Biochemist: The target is a putative 2-C-methyl-D-erythritol 2,4-cyclodiphosphate synthase from Teredinibacter turnerae.

Target sequence: MRIGHGIVCAQRTQARKLVLGGVYLEPGFGLAIMNDGDLLLAAVGDALAGAAGLGNFVSLYDLTSPDFKHASTRSLLQMLATSLRSKGLRTVNLDISLCGRDLIFNAYRDDMQASIADALGIDATRINLKLSGALLLPARNDSDVLALATALLDDEH

Starting 63-residue minibinder: VPDFPPPSDAEYDEYERRFIAYLREQGINPRALRRKLRLSKAEWRRMFRDFAEGFPGGRDFPR

Modelled complex:
Amino acid sequence: MRIGHGIVCAQRTQARKLVLGGVYLEPGFGLAIMNDGDLLLAAVGDALAGAAGLGNFVSLYDLTSPDFKHASTRSLLQMLATSLRSKGLRTVNLDISLCGRDLIFNAYRDDMQASIADALGIDATRINLKLSGALLLPARNDSDVLALATALLDDEH
Amino acid sequence: VPDFPPPSDAEYDEYERRFIAYLREQGINPRALRRKLRLSKAEWRRMFRDFAEGFPGGRDFPR
């Protein structure tokens, strides 16, 4: 068995629409991370990359390179998850937290869990998503949004 | 896990072609992807098979 965890942070930006866990929302801001701003999928990818010994998901692909410049967070996550299965690794479960000031997206939790499950090719019951409207840790500023993920992987025999 | 025999070499060439086309459509350079994910030849070829079999989400392979 292998464990990985992801810790990713992003600032809010007016330059993007908000996407979280593959679900688009319209709160008047997006997040400055990856090519498209999906902080939840970035945290999931960071946990999976950690469990696989590949380092940080956000830097893994070098998104300034033409090789990945326009790739979505979802497509990069899907390729990572598929590569783990090709290496004989199975995702057992994920526990995910999203923390930030005035984040009120609880109505979308089931849609986000379903979309994450689809990207990973696992049953949605293996994913637990916790959404908080308050920061659990001191933020450097009010625009910070934090996502944490923990992944348990099992070796296929 | 498939209950079919392994794909023939000709079937793998077709799976590779479709997978490469999909990656380029997603903005992903295939050689860079393989390098970054540290995939052996066997692991890389297994990704073609997973893609061809509609994983995940029952994706329609020939489109």
């Amino acid at each position: 068995m292998r464990i990985g965890h992801g810790i990713v942070c992003a600032q809010r930006t007016q330059a993007r629409k908000l996407v979280l866990g593959g679900v688009y929302l319209e709160p008047g801001f997006g997040l400055a991370i990856m090519n498209d701003g999906d902080l939840l999928l970035a945290a999931v990818g960071d946990a999976l990359a950690g469990a696989a010994g590949l380092g940080n998901f956000v830097s893994l692909y070098d998104l300034t390179s033409p090789d990945f410049k326009h790739a979505s967070t979802r497509s990069l996550l899907q390729m990572l998850a598929t590569s783990l299965r090709s290496k004989g690794l199975r995702t057992v479960n994920l526990d995910i937290s999203l923390c930030g000031r005035d984040l009120i997206f609880n109505a979308y939790r089931d849609d986000m869990q379903a979309s994450i499950a689809d990207a990973l090719g696992i049953d949605a019951t293996r994913i637990n998503l916790k959404l908080s409207g308050a920061l659990l840790l001191p933020a450097r500023n009010d625009s910070d949004v934090l996502a944490l993920a923990t992944a348990l992987l099992d070796d296929e025999h | 896990v498939p209950d079919f025999p392994p794909p023939s070499d000709a079937e793998y060439d077709e799976y590779e072609r479709r997978f490469i086309a999909y990656l380029r459509e997603q903005g992903i350079n295939p050689r860079a992807l393989r390098r970054k994910l540290r995939l052996s030849k066997a692991e890389w070829r297994r990704m073609f098979r997973d893609f061809a079999e509609g994983f995940p989400g029952g994706r329609d392979f020939p489109r």

Where is the site?

Structural biologist: It centres on the target helix carrying M79, T82, S83, S86 and K87, plus a loop carrying D67 and F68. Every structure and binding outcome here is computed, not measured experimentally. Each step edits the parent, meaning the best binder so far.

Biochemist: I need a binder at least as good as the parent. Does A52L/P56F clear that bar?

Structural biologist: Yes, it is predicted to match it, so the parent stays. Binder position 52, in helix 3, makes no lasting contact either way. Loop position 56 lets go of target D118 and G121, while binder F51 gains target M79 and T82, perhaps compensating.

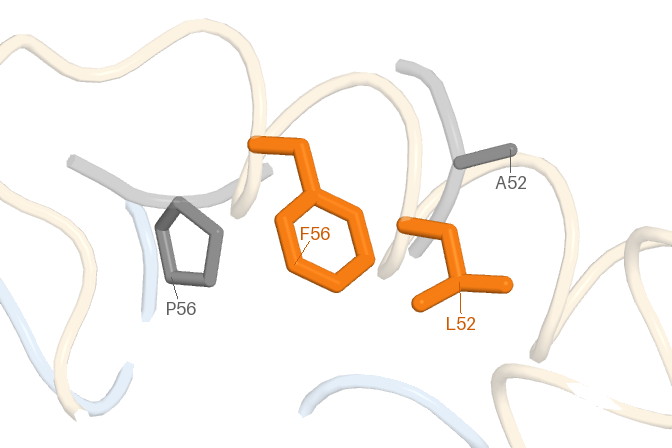
A52L/P56F with the old binder laid onto the new pose, old side chains gray, new ones orange, and target residues, blue in close-ups, too distant to draw. These views use one predicted model apiece and draw its polar contacts as dashes; the text counts only contacts that most of the models share.

Biochemist: Verdict on I28H/R46Q?

Structural biologist: Strongly detrimental, by prediction, with no reliable placement on the target. The binder's loop residue I28 nestles among target F68, A71, S75 and L76, and its R46 hydrogen-bonds to the backbone of target S86. Polar histidine may suit that largely greasy pocket poorly, but either edit could be responsible.

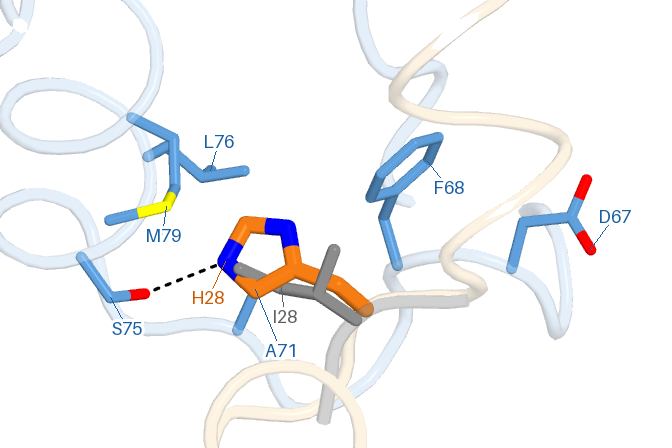
I28H with target F68, A71, S75 and L76.

Biochemist: Does K36A/F55N improve binding?

Structural biologist: No, predicted binding stays about the same. In binder helix 2, position 36 trades target F68 for Y61, suggesting the lysine is dispensable. Binder loop position 55 only grazes the target either way.

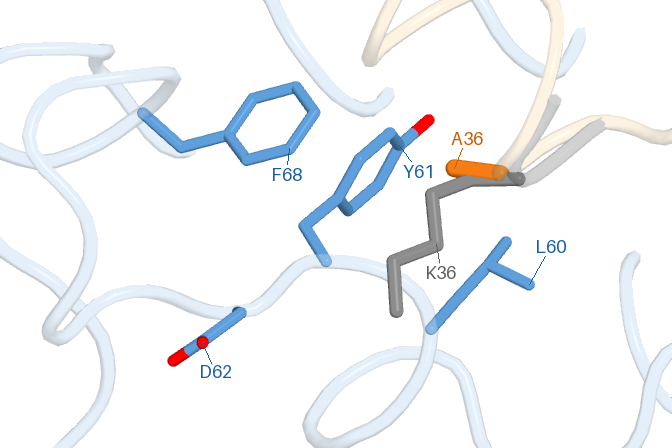
K36A with target L60, Y61, D62 and F68.

Biochemist: Is G27K/R35L/R38K/L39G worse than the parent?

Structural biologist: Yes, it is predicted to be far worse, and its docking is uncertain. Binder G27 and R35 are peripheral, but R38's backbone hydrogen-bonds to target K87, and binder L39 rests on target S83. Glycine at 39 may remove packing and loosen that loop, though no edit is isolated.

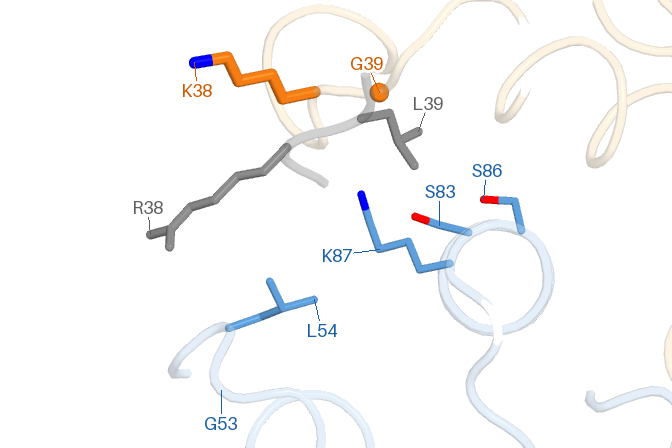
R38K/L39G with target L54, S83, S86 and K87.

Biochemist: Does Q26W/A32Y/L33I/R38D at least equal the parent?

Structural biologist: No, it is expected to fall far short, with no trustworthy complex. Binder Q26 lies against target S75, A32 against target D67 and F68, L33 against target F68 and M79, and R38 against target L54. The new aromatics might crowd this surface, but that is conjecture.

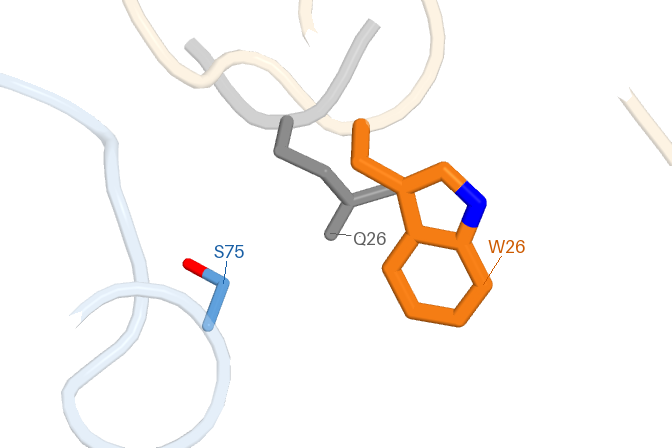
Q26W with target S75, the variant laid onto the parent's pose.

Biochemist: Your verdict on F19R/E43D?

Structural biologist: Heavily detrimental in the prediction, which finds no convincing arrangement. F19 in binder helix 1 covers target M79, while E43 in helix 3 forms a salt bridge with target K87. Arginine brings charge to a hydrophobic contact, and the shorter aspartate may not reach; either could hurt.

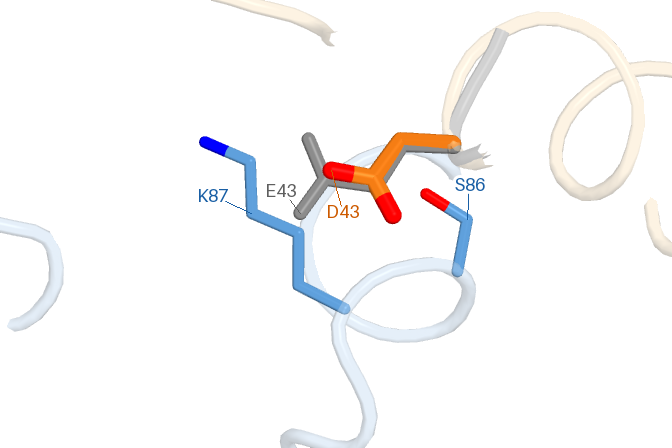
E43D with target S86 and K87.

Biochemist: Does P7L/N29D/G54H/F55N make it bind better?

Structural biologist: Yes, predicted binding goes up, and this becomes the parent. Binder H54, in helix 3, reaches target R85 where glycine offers nothing, and binder Y22 gains a hydrogen bond to target Q78. Binder D29 keeps the backbone hydrogen bond to target D67 despite their like charges. Binder positions 7 and 55 make little or no contact. Histidine plausibly helps, but the credit belongs to the set.

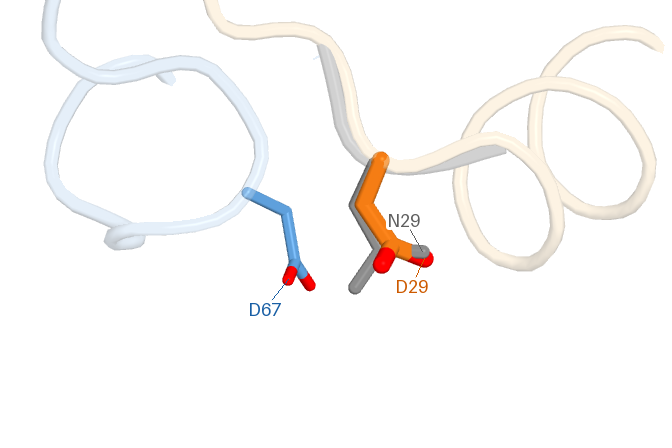
N29D with target D67.

Biochemist: Is L33V/K36N/R38P/M47R worse than this parent?

Structural biologist: Yes, much worse as modelled, without a dependable binding mode. Binder L33 normally meets target M79, K36 meets target F68, and M47 meets target T82 and S83. The edits may thin that packing and bury a charge, while proline could distort the loop that bonds to target K87.

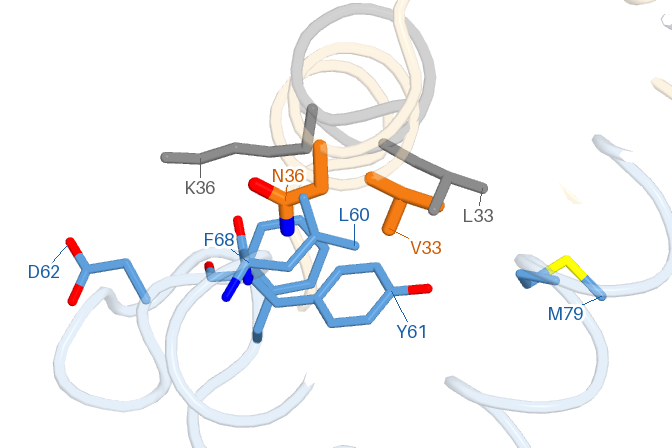
L33V/K36N with target Y61, F68 and M79, the variant laid onto the parent's pose.

Biochemist: Does I28V/L33F/M47L/D50E meet the parent's standard?

Structural biologist: No, it is predicted to fall far below it, and cannot be placed reliably. Binder positions 28, 33 and 47 stay hydrophobic, and 50, which pairs with target R85 in the parent, stays acidic. I infer that size and shape matter somewhere among these contacts.

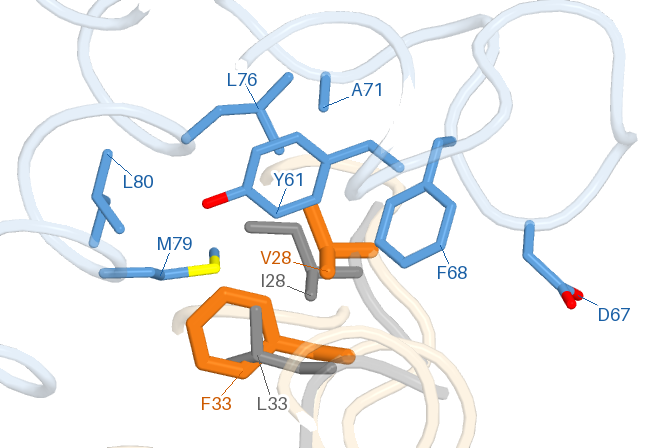
I28V/L33F with target Y61, F68, L76 and M79.

Biochemist: Verdict on D3P/D50L?

Structural biologist: Neutral, by prediction. Binder position 3 has no stable contact. Leucine at 50 gives up the salt bridge to target R85 but lies along target T82, R85 and S86, so packing may substitute for charge pairing.

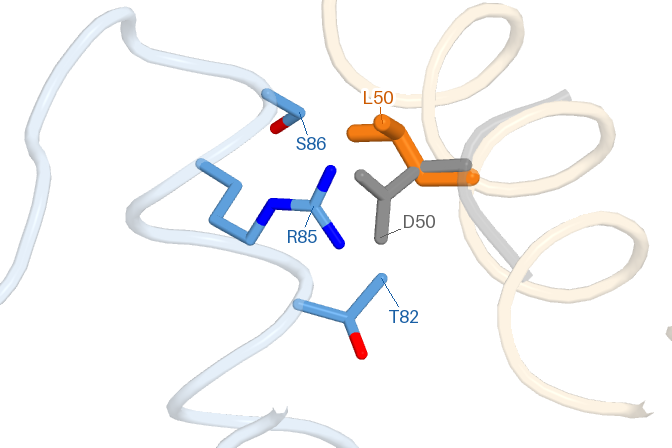
D50L with target T82, R85 and S86.

Biochemist: Does K36A/F48A strengthen binding?

Structural biologist: No, computed binding hardly moves. Binder position 36 again swaps target F68 for Y61, and 48 stays off the interface. Binder Y22 loses its bond to target Q78, and H54 its contact with target R85, so neither looks essential.

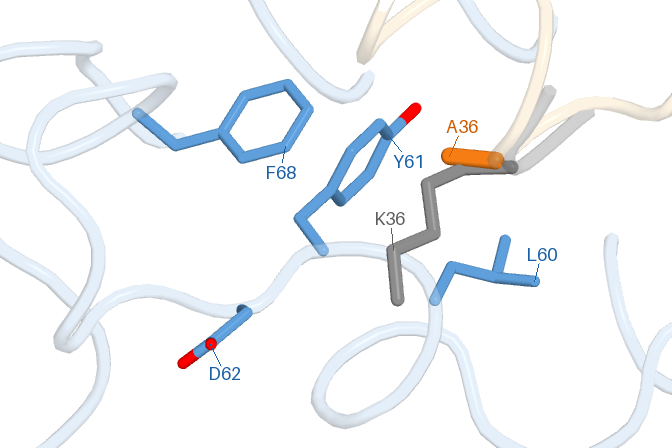
K36A with target L60, Y61, D62 and F68.

Biochemist: Is A42E/F48A worse?

Structural biologist: No, it is predicted to be equivalent. Both positions lie in binder helix 3 and neither engages the target before or after, which probably explains the tolerance.

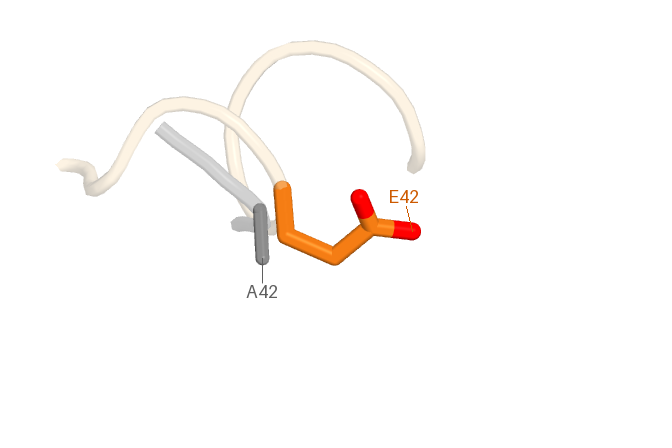
A42E, with no target residue near enough to draw.

Biochemist: Does R18G/D29N hold up against the parent?

Structural biologist: Yes, it is expected to match it. Binder position 18 makes no regular contact. Asparagine at 29 removes the like-charge pairing and restores an additional hydrogen bond to target D67, without evident benefit. The backbone bond, which both residues make, may matter more.

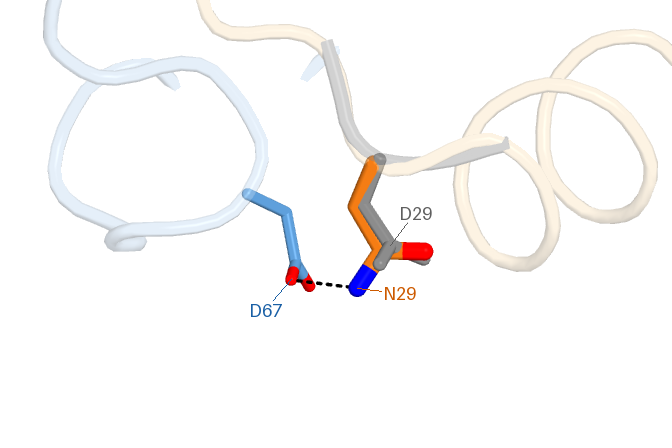
D29N with target D67.

Biochemist: And the verdict on V1M/F61Y?

Structural biologist: Neutral, as computed. Binder V1 only brushes target E156 and H157, and methionine makes no lasting contact. Binder loop position 61 has no consistent partner with either ring.

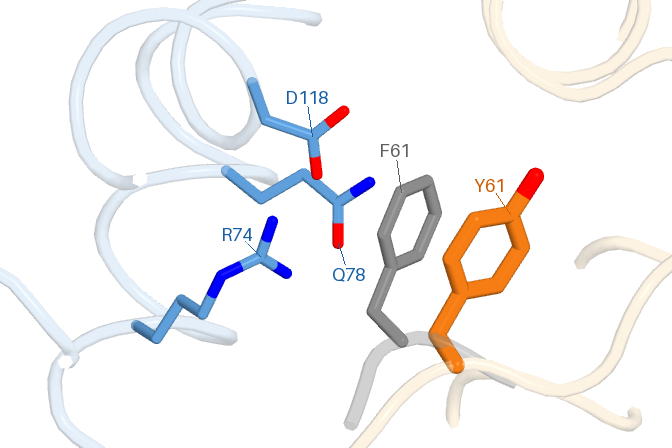
Binder edit F61Y with target R74, Q78 and D118.

Biochemist: Does Y22K/D50W bind better?

Structural biologist: No, predicted binding is far worse. Binder K22 loses tyrosine's hydrogen bond to target Q78. Binder W50 still touches target T82 and R85 but lacks the salt bridge. Earlier steps tolerate each loss separately, so I suspect tryptophan's bulk, lysine replacing an aromatic ring, or the combination.

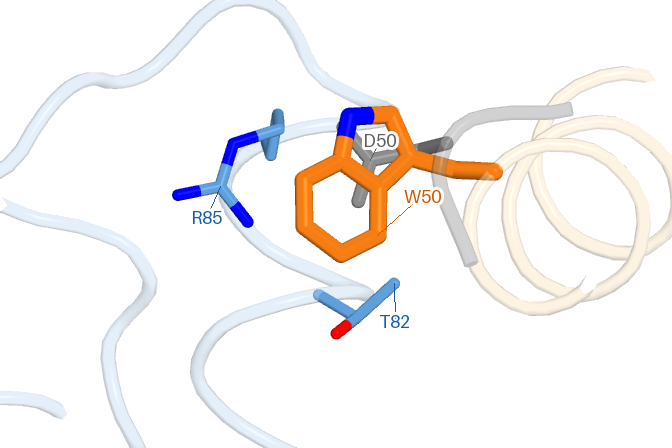
D50W with target T82 and R85.

Biochemist: Is D29N/A32D worse than the parent?

Structural biologist: Yes, far worse in the prediction. Binder A32 fits against target D67 and F68, whereas aspartate only skims D67, and binder L33 loses target M79. Since D29N is tolerated alongside R18G, A32D is the likely cause, plausibly by putting an acid in a tight spot beside another.

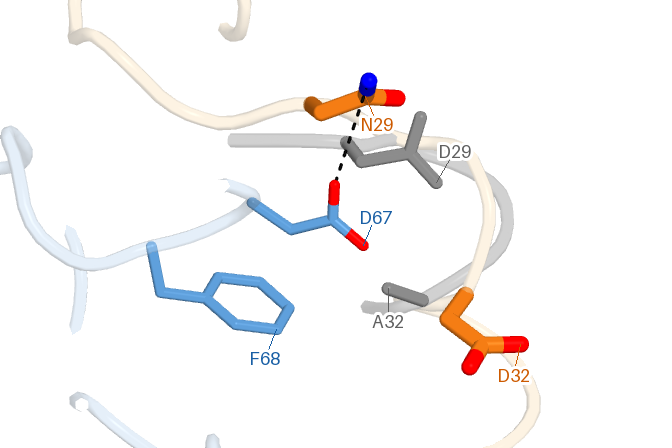
D29N/A32D with target D67 and F68.

Biochemist: Does D50L/G57P clear the parent's bar?

Structural biologist: Yes, it is predicted to surpass it, and becomes the parent. Binder L50 again exchanges the salt bridge for packing along target T82, R85 and S86. Binder H54 leaves target R85 to hydrogen-bond with the backbone of target D118, which also gains a salt bridge from binder R59. Binder P57 has no persistent contact, but D50L is neutral alongside D3P, so this proline may help by shaping its loop.

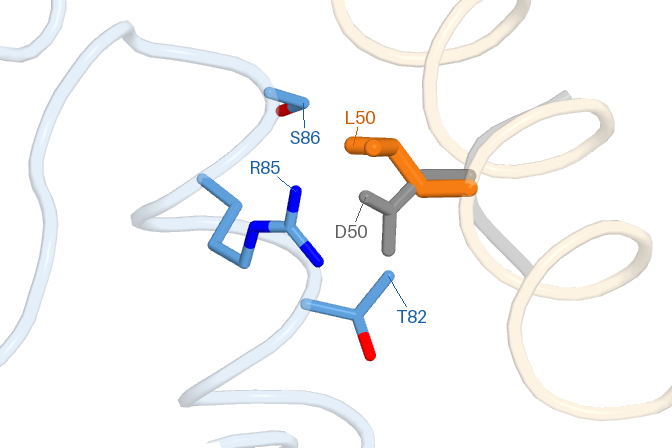
D50L with target T82, R85 and S86.

Biochemist: Verdict on K36R/F51P?

Structural biologist: Severely detrimental, by prediction, leaving no credible docking. Binder K36 lies against target Y61 and F68, while binder F51 has only glancing contact. Proline probably disrupts helix 3, although the arginine could contribute.

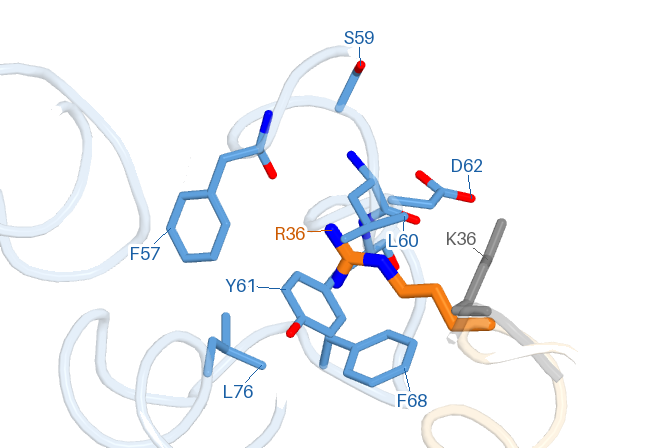
K36R with target Y61, D62 and F68, the variant laid onto the parent's pose.

Biochemist: Which design comes out best overall?

Structural biologist: The one carrying P7L/N29D/G54H/F55N and then D50L/G57P, which is predicted to bind better than the start.

Its sequence: VPDFPPLSDAEYDEYERRFIAYLREQGIDPRALRRKLRLSKAEWRRMFRLFAEHNPPGRDFPR

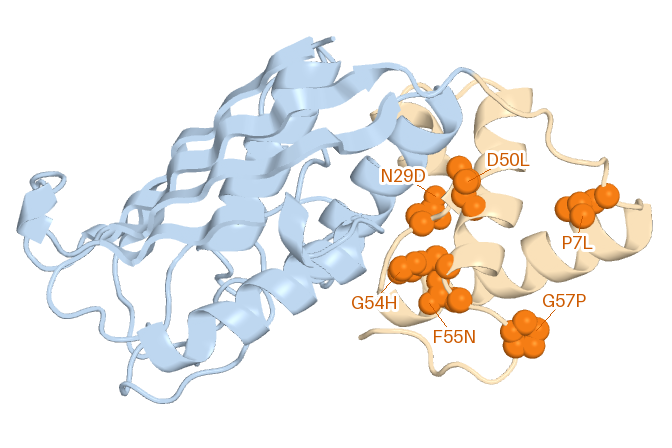
The whole final complex, target pale blue and binder pale orange, with side chains differing from the start as orange spheres.

Biochemist: What does this target want from a binder?

Structural biologist: The predictions favor well-fitted hydrophobic side chains at binder F19, L23, I28, L33, L37 and M47, covering the surface around target F68 and M79. Beside target D67, they favor a small alanine at binder position 32 and accept asparagine or aspartate at 29. Binder E43 and R46 supply polar contacts to target K87 and S86. Leucine at binder position 50 is favored together with proline at 57, with H54 and R59 reaching target D118.

They disfavor designs with polar or reshaped residues in the hydrophobic patch, acid or bulk at binder position 32, glycine at 39, Y22K/D50W, or proline within helix 3. Those warnings come from combined edits, so each individual cause remains an inference.